Mutations in a nanobody designed against a Stenotrophomonas DUF4189 domain-containing protein

The starting design is a 121-residue nanobody (VHH) that meets its target, a DUF4189 domain-containing protein from Stenotrophomonas, with all three CDRs and part of its framework. All structures and outcomes here are computed predictions, plausible but not experimentally verified.

Target: MRKLVVLALLSALVSCGGSGPKVWRVVAKQGDFHFVEIDERFAGNADVIGRAVADVCKEKRFCFVGVWSSKDRTPSALPMSDDAVATQLASYRQNTSTGLQKLMLKCGRFAGQDESTCFSD

Starting nanobody: QVQLVESGGGLVQAGGSLRLSCAASGFISDLSSMRWYRQAPGKEREWVAAIQLLNDSTYYADSVKGRFTISRDNAKNTVYLQMNSLKPEDTAVYYCNVQDLVVLTPNSEYWGQGTQVTVSA

Folding the sequences together gives this model.
């Protein structure tokens, strides 16, 4: 119960608009790919991850994001190590020439998840 | 459950303008994008424009960029497509769509019934 209340309050603080504290950061960029680290307190919070990728990719034509927890080692370049692949929380792809805006979350890391909508590598 | 109703379609001369509306009922997360698609007879449905509700970022297919403008009225839970400099090739049924950015289950997308736009030469 306490974790849910804390997550709800912090989610409100993470809301976009440039006034609240951010709980994620871009660690590195390689081409259009962004390596994003999220505070470990939010590693299971799909809503916070969604806000992070929307902010990072705002107004970009091509944008790719990988998301990792601060408890893990966020990679800074491609190709990713096996550890980086295993610990990745989310993958986002945006191509506004085709209208693609797709966030995929790692299977088994988020509550209420259907196996048909997640990735498992 | 989200219901979407499009309106504002009709017959217009080439070079003319139309404004489509999409009124949404039910809860829509601010992590959703509201989108316009169109389908001409005998062709596949194609994406036209999108607005990300979190940050009001707008995106356009290359074929409509500079002629069409997507916008919204937060108070009315309504999205608009202003279509200027219309061409016969813009003739189609236009569909409103809502996609949740965060996909936990297969039921993250909603479609309207469509509104006909016909552009005469």

Numbering is sequential along each chain, rather than by an antibody scheme. CDR1 lies against a target helix bearing D47, G50 and R51, and CDR2 reaches the target's K58, E59 and T96. CDR3 runs from that helix, across target strand residues Y92 and L103, to D114 and T117. Framework W47 rests on the target's T96, T98 and G99. Each trial mutates the template, the best design so far, which is replaced only when a variant outperforms it.

Trial 1. The mutations are R to K at position 35 (CDR1) and Y to R at 59 (CDR2). R35 hydrogen-bonds to target Q101 and the G99 backbone, while Y59 bonds to the target's E59 backbone and touches T96. The predicted outcome is a large loss of engagement. R59 keeps only T96, K35 makes no steady contact, and framework D62 loses its salt bridge to target R61. Binder S33 picks up Q101, but lysine probably cannot replace arginine's branched hydrogen-bond donors.

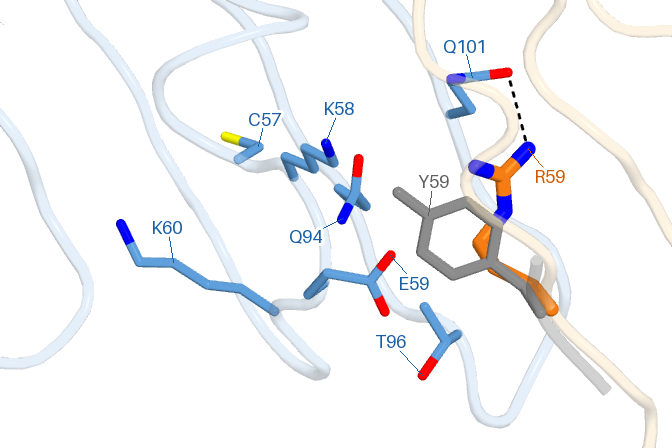
Y to R at position 59, with the old side chain gray, the new one orange, and target residues including E59, T96 and Q101 blue. In every panel, a dashed line is a polar contact in that particular model; some don't hold up in repeat predictions, and the text doesn't count them.

Trial 2. N becomes Q at position 55 (CDR2), and V becomes I at 102 (CDR3). The old residues touch target K58 and A46, respectively. Swapped into the template, the pair boosts predicted binding and is carried forward. Q55 adds a hydrogen bond to the target's A54 backbone, I102 extends to target G50 and L105, and CDR3 gains backbone bonding with target L103. An extra carbon at each site plausibly improves reach.

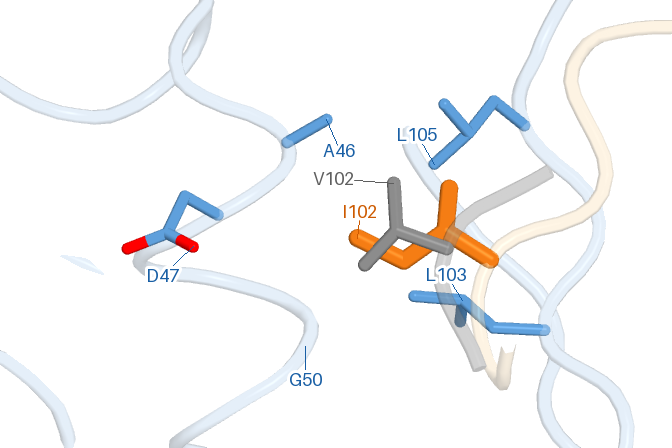
V to I at position 102, near target A46, G50 and L105.

Trial 3. The mutations are L to V at position 31 (CDR1) and I to P at 102. L31 lies on target D47, G50 and R51, and I102 on A46, G50 and L105. With both, predicted binding weakens sharply. The complex cannot be modelled reliably. Valine may be too short to cover the helix, and proline may distort CDR3.

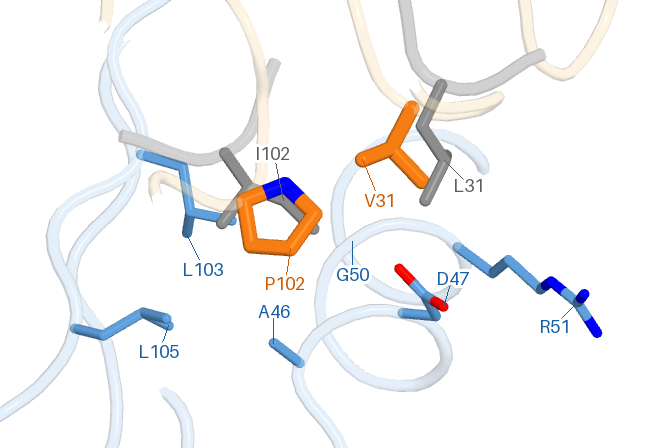
L to V at position 31 and I to P at 102, near target A46, D47, G50 and R51.

Trial 4. S becomes G at position 33 (CDR1), and L becomes V at 104 (CDR3). S33 grazes target Q101, while the L104 backbone hydrogen-bonds to target D114 and T117. Engagement likely fades greatly. No dependable arrangement emerges; glycine could loosen CDR1, or beta-branched valine could disturb those backbone bonds.

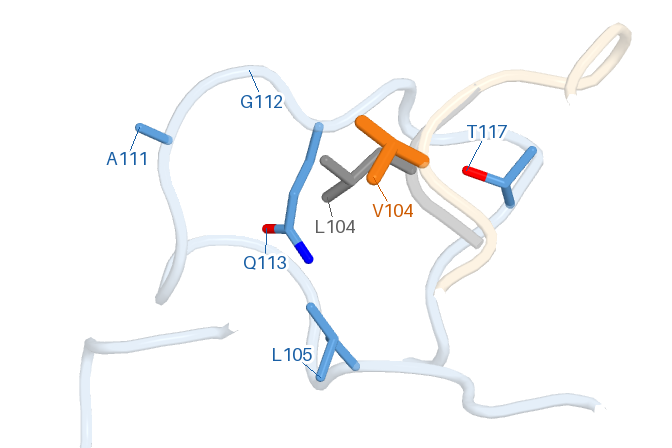
L to V at position 104, near target L105, Q113 and T117.

Trial 5. CDR2 receives D to G at position 56 and Y to H at 59. D56 has no steady contact, and Y59 touches target T96 and Q101 and bonds to the E59 backbone. The pair improves predicted affinity and joins the template. H59 retains only T96, G56 touches nothing steadily, and binder W47, L54 and D62 each lose a contact. The contacts do not explain the gain, though glycine might ease the loop's turn.

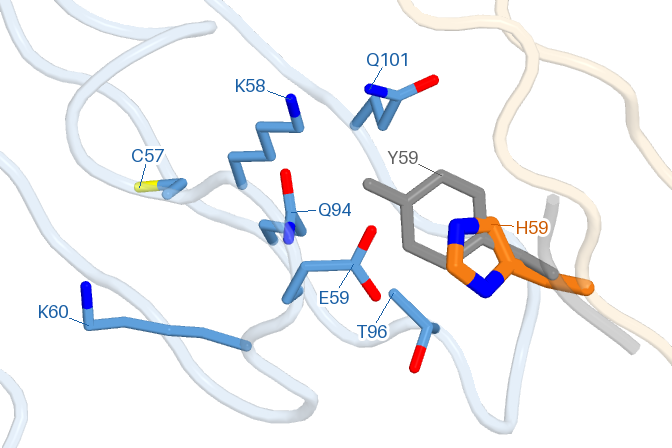
Y to H at position 59, near target E59, T96 and Q101.

Trial 6. The mutations, Q to N at position 55 and I to V at 102, restore the starting residues. Q55 touches target K58 and bonds to the A54 backbone, and I102 now touches only A46. The computed outcome is a loss. The K58 and A46 contacts persist and binder L54 regains target R51, but the A54 bond disappears, probably because asparagine is too short.

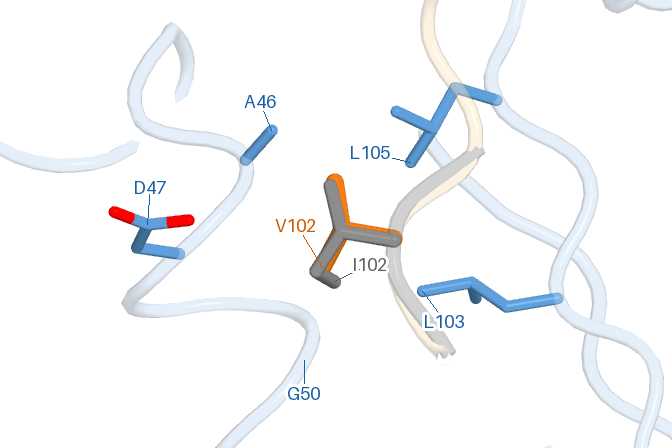
I to V at position 102, near target A46, G50 and L105.

Trial 7. L becomes Q at position 31, and L becomes F at 104. L31 covers target D47, G50 and R51, and L104 bonds through its backbone to D114 and T117. In the template, these mutations severely impair predicted binding. The nanobody's placement becomes uncertain. Glutamine may be too polar for the helix face, or phenylalanine too bulky for its site.

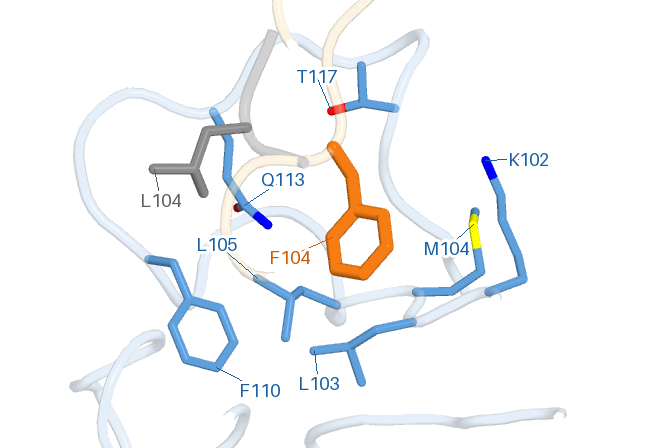
L to F at position 104, with the variant laid onto the earlier design's pose, near target L105, F110 and T117.

Trial 8. The mutations are D to L at position 30 (CDR1) and L to V at 104. D30 forms a salt bridge with target R51, and L104 holds D114 and T117. Predicted binding weakens greatly. No credible complex results. Leucine cannot pair with arginine's charge, but V104, shared with trial 4, is equally suspect.

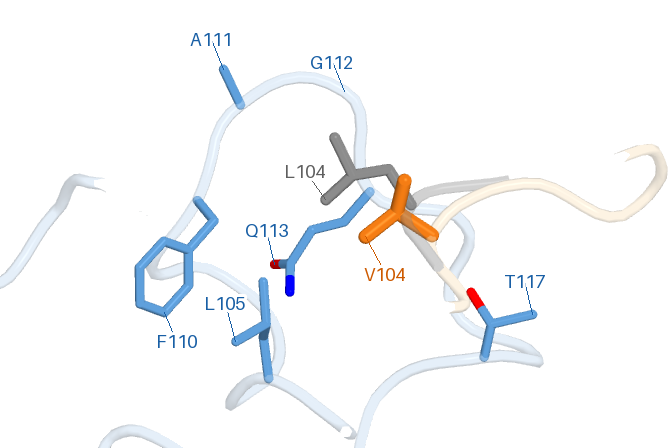
L to V at position 104, near target L105, F110 and T117.

Trial 9. CDR3 receives L to H at position 104 and T to S at 105. L104 bonds to target D114 and T117, while T105 brushes these and G112. Engagement likely declines. H104 keeps only the T117 bond, and binder P106 also loses D114, although binder L101 and I102 gain contacts. Leucine's shape may help position the backbone against the target loop.

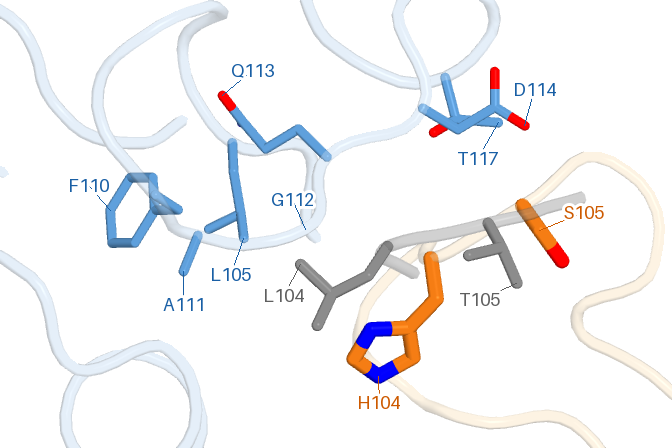
L to H at position 104 and T to S at 105, near target G112, D114 and T117.

Trial 10. I becomes L at position 102, and P becomes L at 106 (CDR3). I102 touches target A46, and P106 rests on D114 and T117. The pair markedly weakens predicted affinity. L102 keeps A46, but L106 only skims target D114, S116 and T117, and binder Q55 loses its A54 bond. Proline's rigid ring may be what seats this end of CDR3.

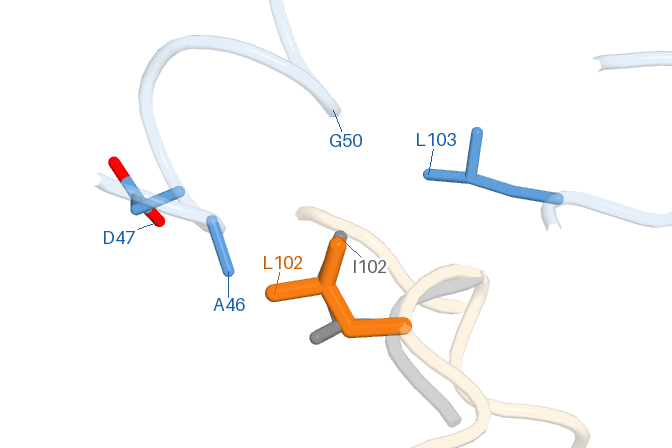
I to L at position 102, near target A46, G50 and L103.

Trial 11. The mutations are L to E at position 31 and V to I at 103 (CDR3). L31 sits on target D47, G50 and R51, and V103 on T117. The predicted outcome is a heavy loss. The model finds no reliable fit. Glutamate may be repelled by D47, although crowding by isoleucine cannot be excluded.

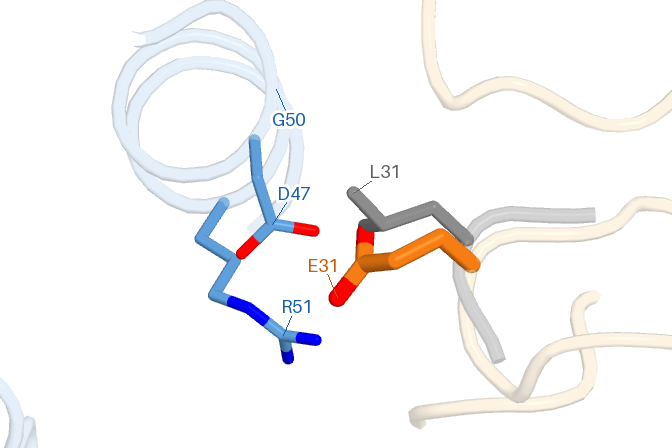
L to E at position 31, with the variant laid onto the earlier design's pose, near target D47, G50 and R51.

Trial 12. H becomes F at position 59, and E becomes D at 109 (CDR3). H59 touches target T96, and E109 has no steady contact. Together they boost predicted binding and enter the template. The contacts are unchanged and do not reveal why. A nonpolar ring may suit the T96 methyl group better, but D109 could contribute indirectly.

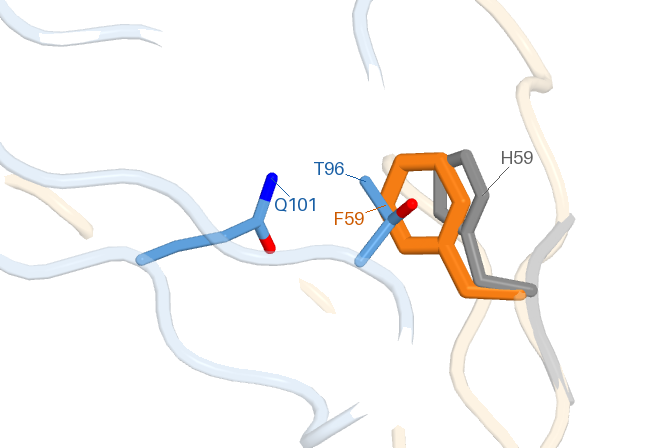
H to F at position 59, near target T96 and Q101.

Trial 13. CDR1 receives D to V at position 30 and S to D at 33. D30 pairs with target R51, and S33 lightly touches Q101. With these, predicted binding drops steeply. No trustworthy complex is obtained. Valine cannot form the salt bridge, and aspartate may bring an unpartnered charge into the interface.

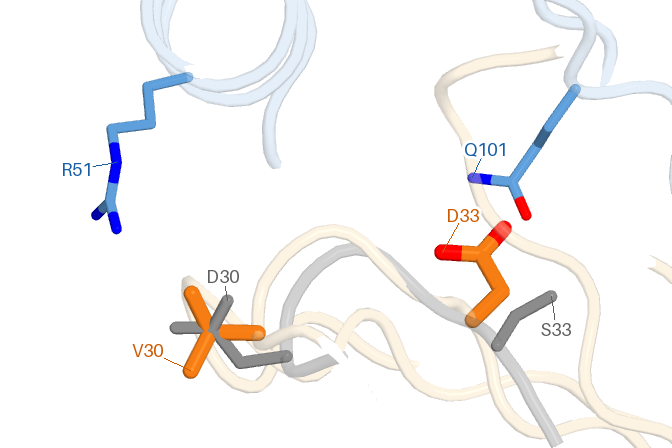
D to V at position 30 and S to D at 33, near target R51 and Q101.

Trial 14. The mutations are S to N at position 33 and L to F at 101 (CDR3). S33 grazes target Q101, and L101 lies against target G50, Y92 and L103. Engagement likely fades substantially. Both new residues engage target Q101, N33 through a hydrogen bond, and CDR3 gains further contacts, but binder R35 loses its bonds to G99 and Q101. The larger side chains may displace the arginine.

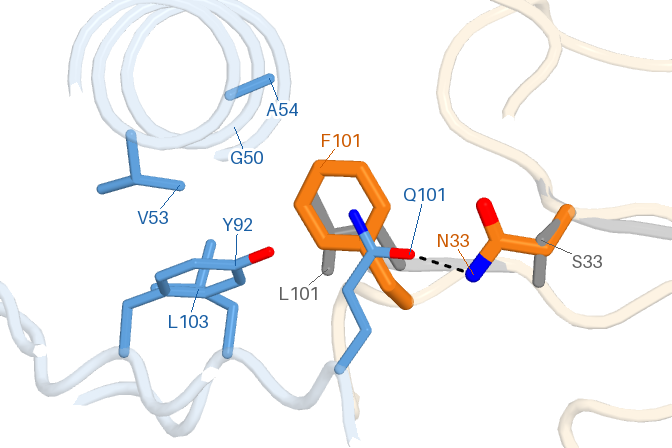
S to N at position 33 and L to F at 101, near target G50, Y92, Q101 and L103.

Trial 15. F becomes Y at position 59, and T becomes D at 105. F59 touches target T96, and T105 skims G112, D114 and T117. The pair greatly weakens predicted affinity. Y59 keeps T96, while D105 brushes only T117. Since earlier templates accommodate tyrosine, repulsion between binder D105 and target D114 seems the likelier cause.

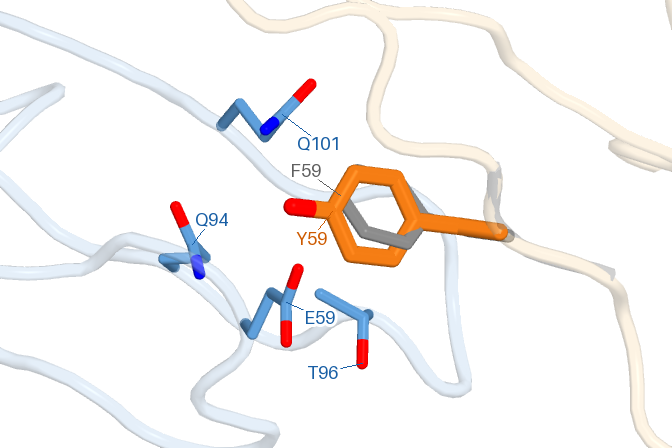
F to Y at position 59, near target E59, T96 and Q101.

Trial 16. The mutations are D to Q at position 30 and V to H at 103. D30 bridges to target R51, and V103 rests on T117. The computed outcome is a large loss. Both replacements make only glancing contact with those partners, although binder L54 regains R51. Glutamine lacks the charge, and histidine probably fits less snugly.

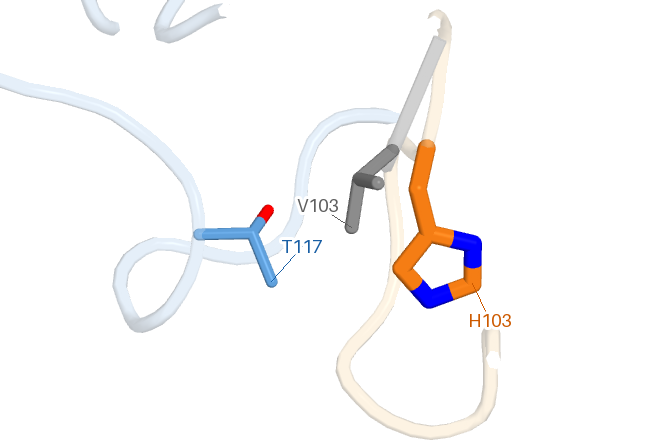
V to H at position 103, near target T117.

The best design comes from trial 12 and is predicted to bind far better than the start, with a confidently modelled interface. It carries Q55, G56, F59, I102 and D109.

Final nanobody: QVQLVESGGGLVQAGGSLRLSCAASGFISDLSSMRWYRQAPGKEREWVAAIQLLQGSTFYADSVKGRFTISRDNAKNTVYLQMNSLKPEDTAVYYCNVQDLIVLTPNSDYWGQGTQVTVSA

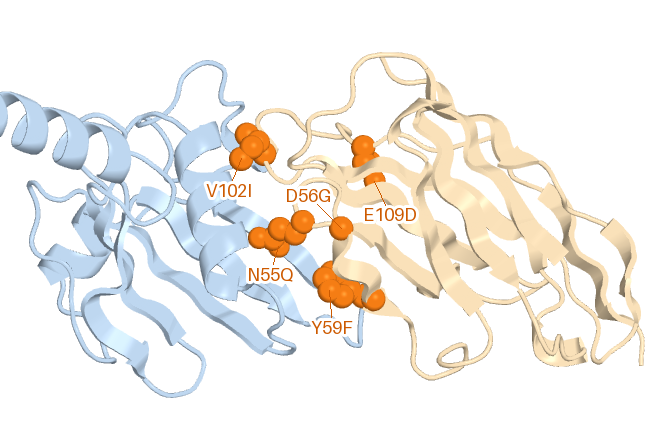
The final complex, with the target pale blue, the nanobody pale orange, and side chains that differ from the start as orange spheres.

Because mutations come in pairs, individual preferences remain inferences. Along the target helix, the predictions favor an acidic binder D30 facing R51, a nonpolar L31 over G50, I102 against A46, and Q55, long enough to reach the A54 backbone. They favor R35 bonding to target G99 and Q101, with a small S33 and a leucine at 101 leaving it room, and F59 against target T96. Near target D114 and T117, they favor a compact V103, the backbone bonds of L104 and a rigid P106. They suggest avoiding a neutral residue at binder position 30, acidic residues facing target D47 or D114, and added bulk near target Q101, where new contacts can come at the expense of R35's hydrogen bonds.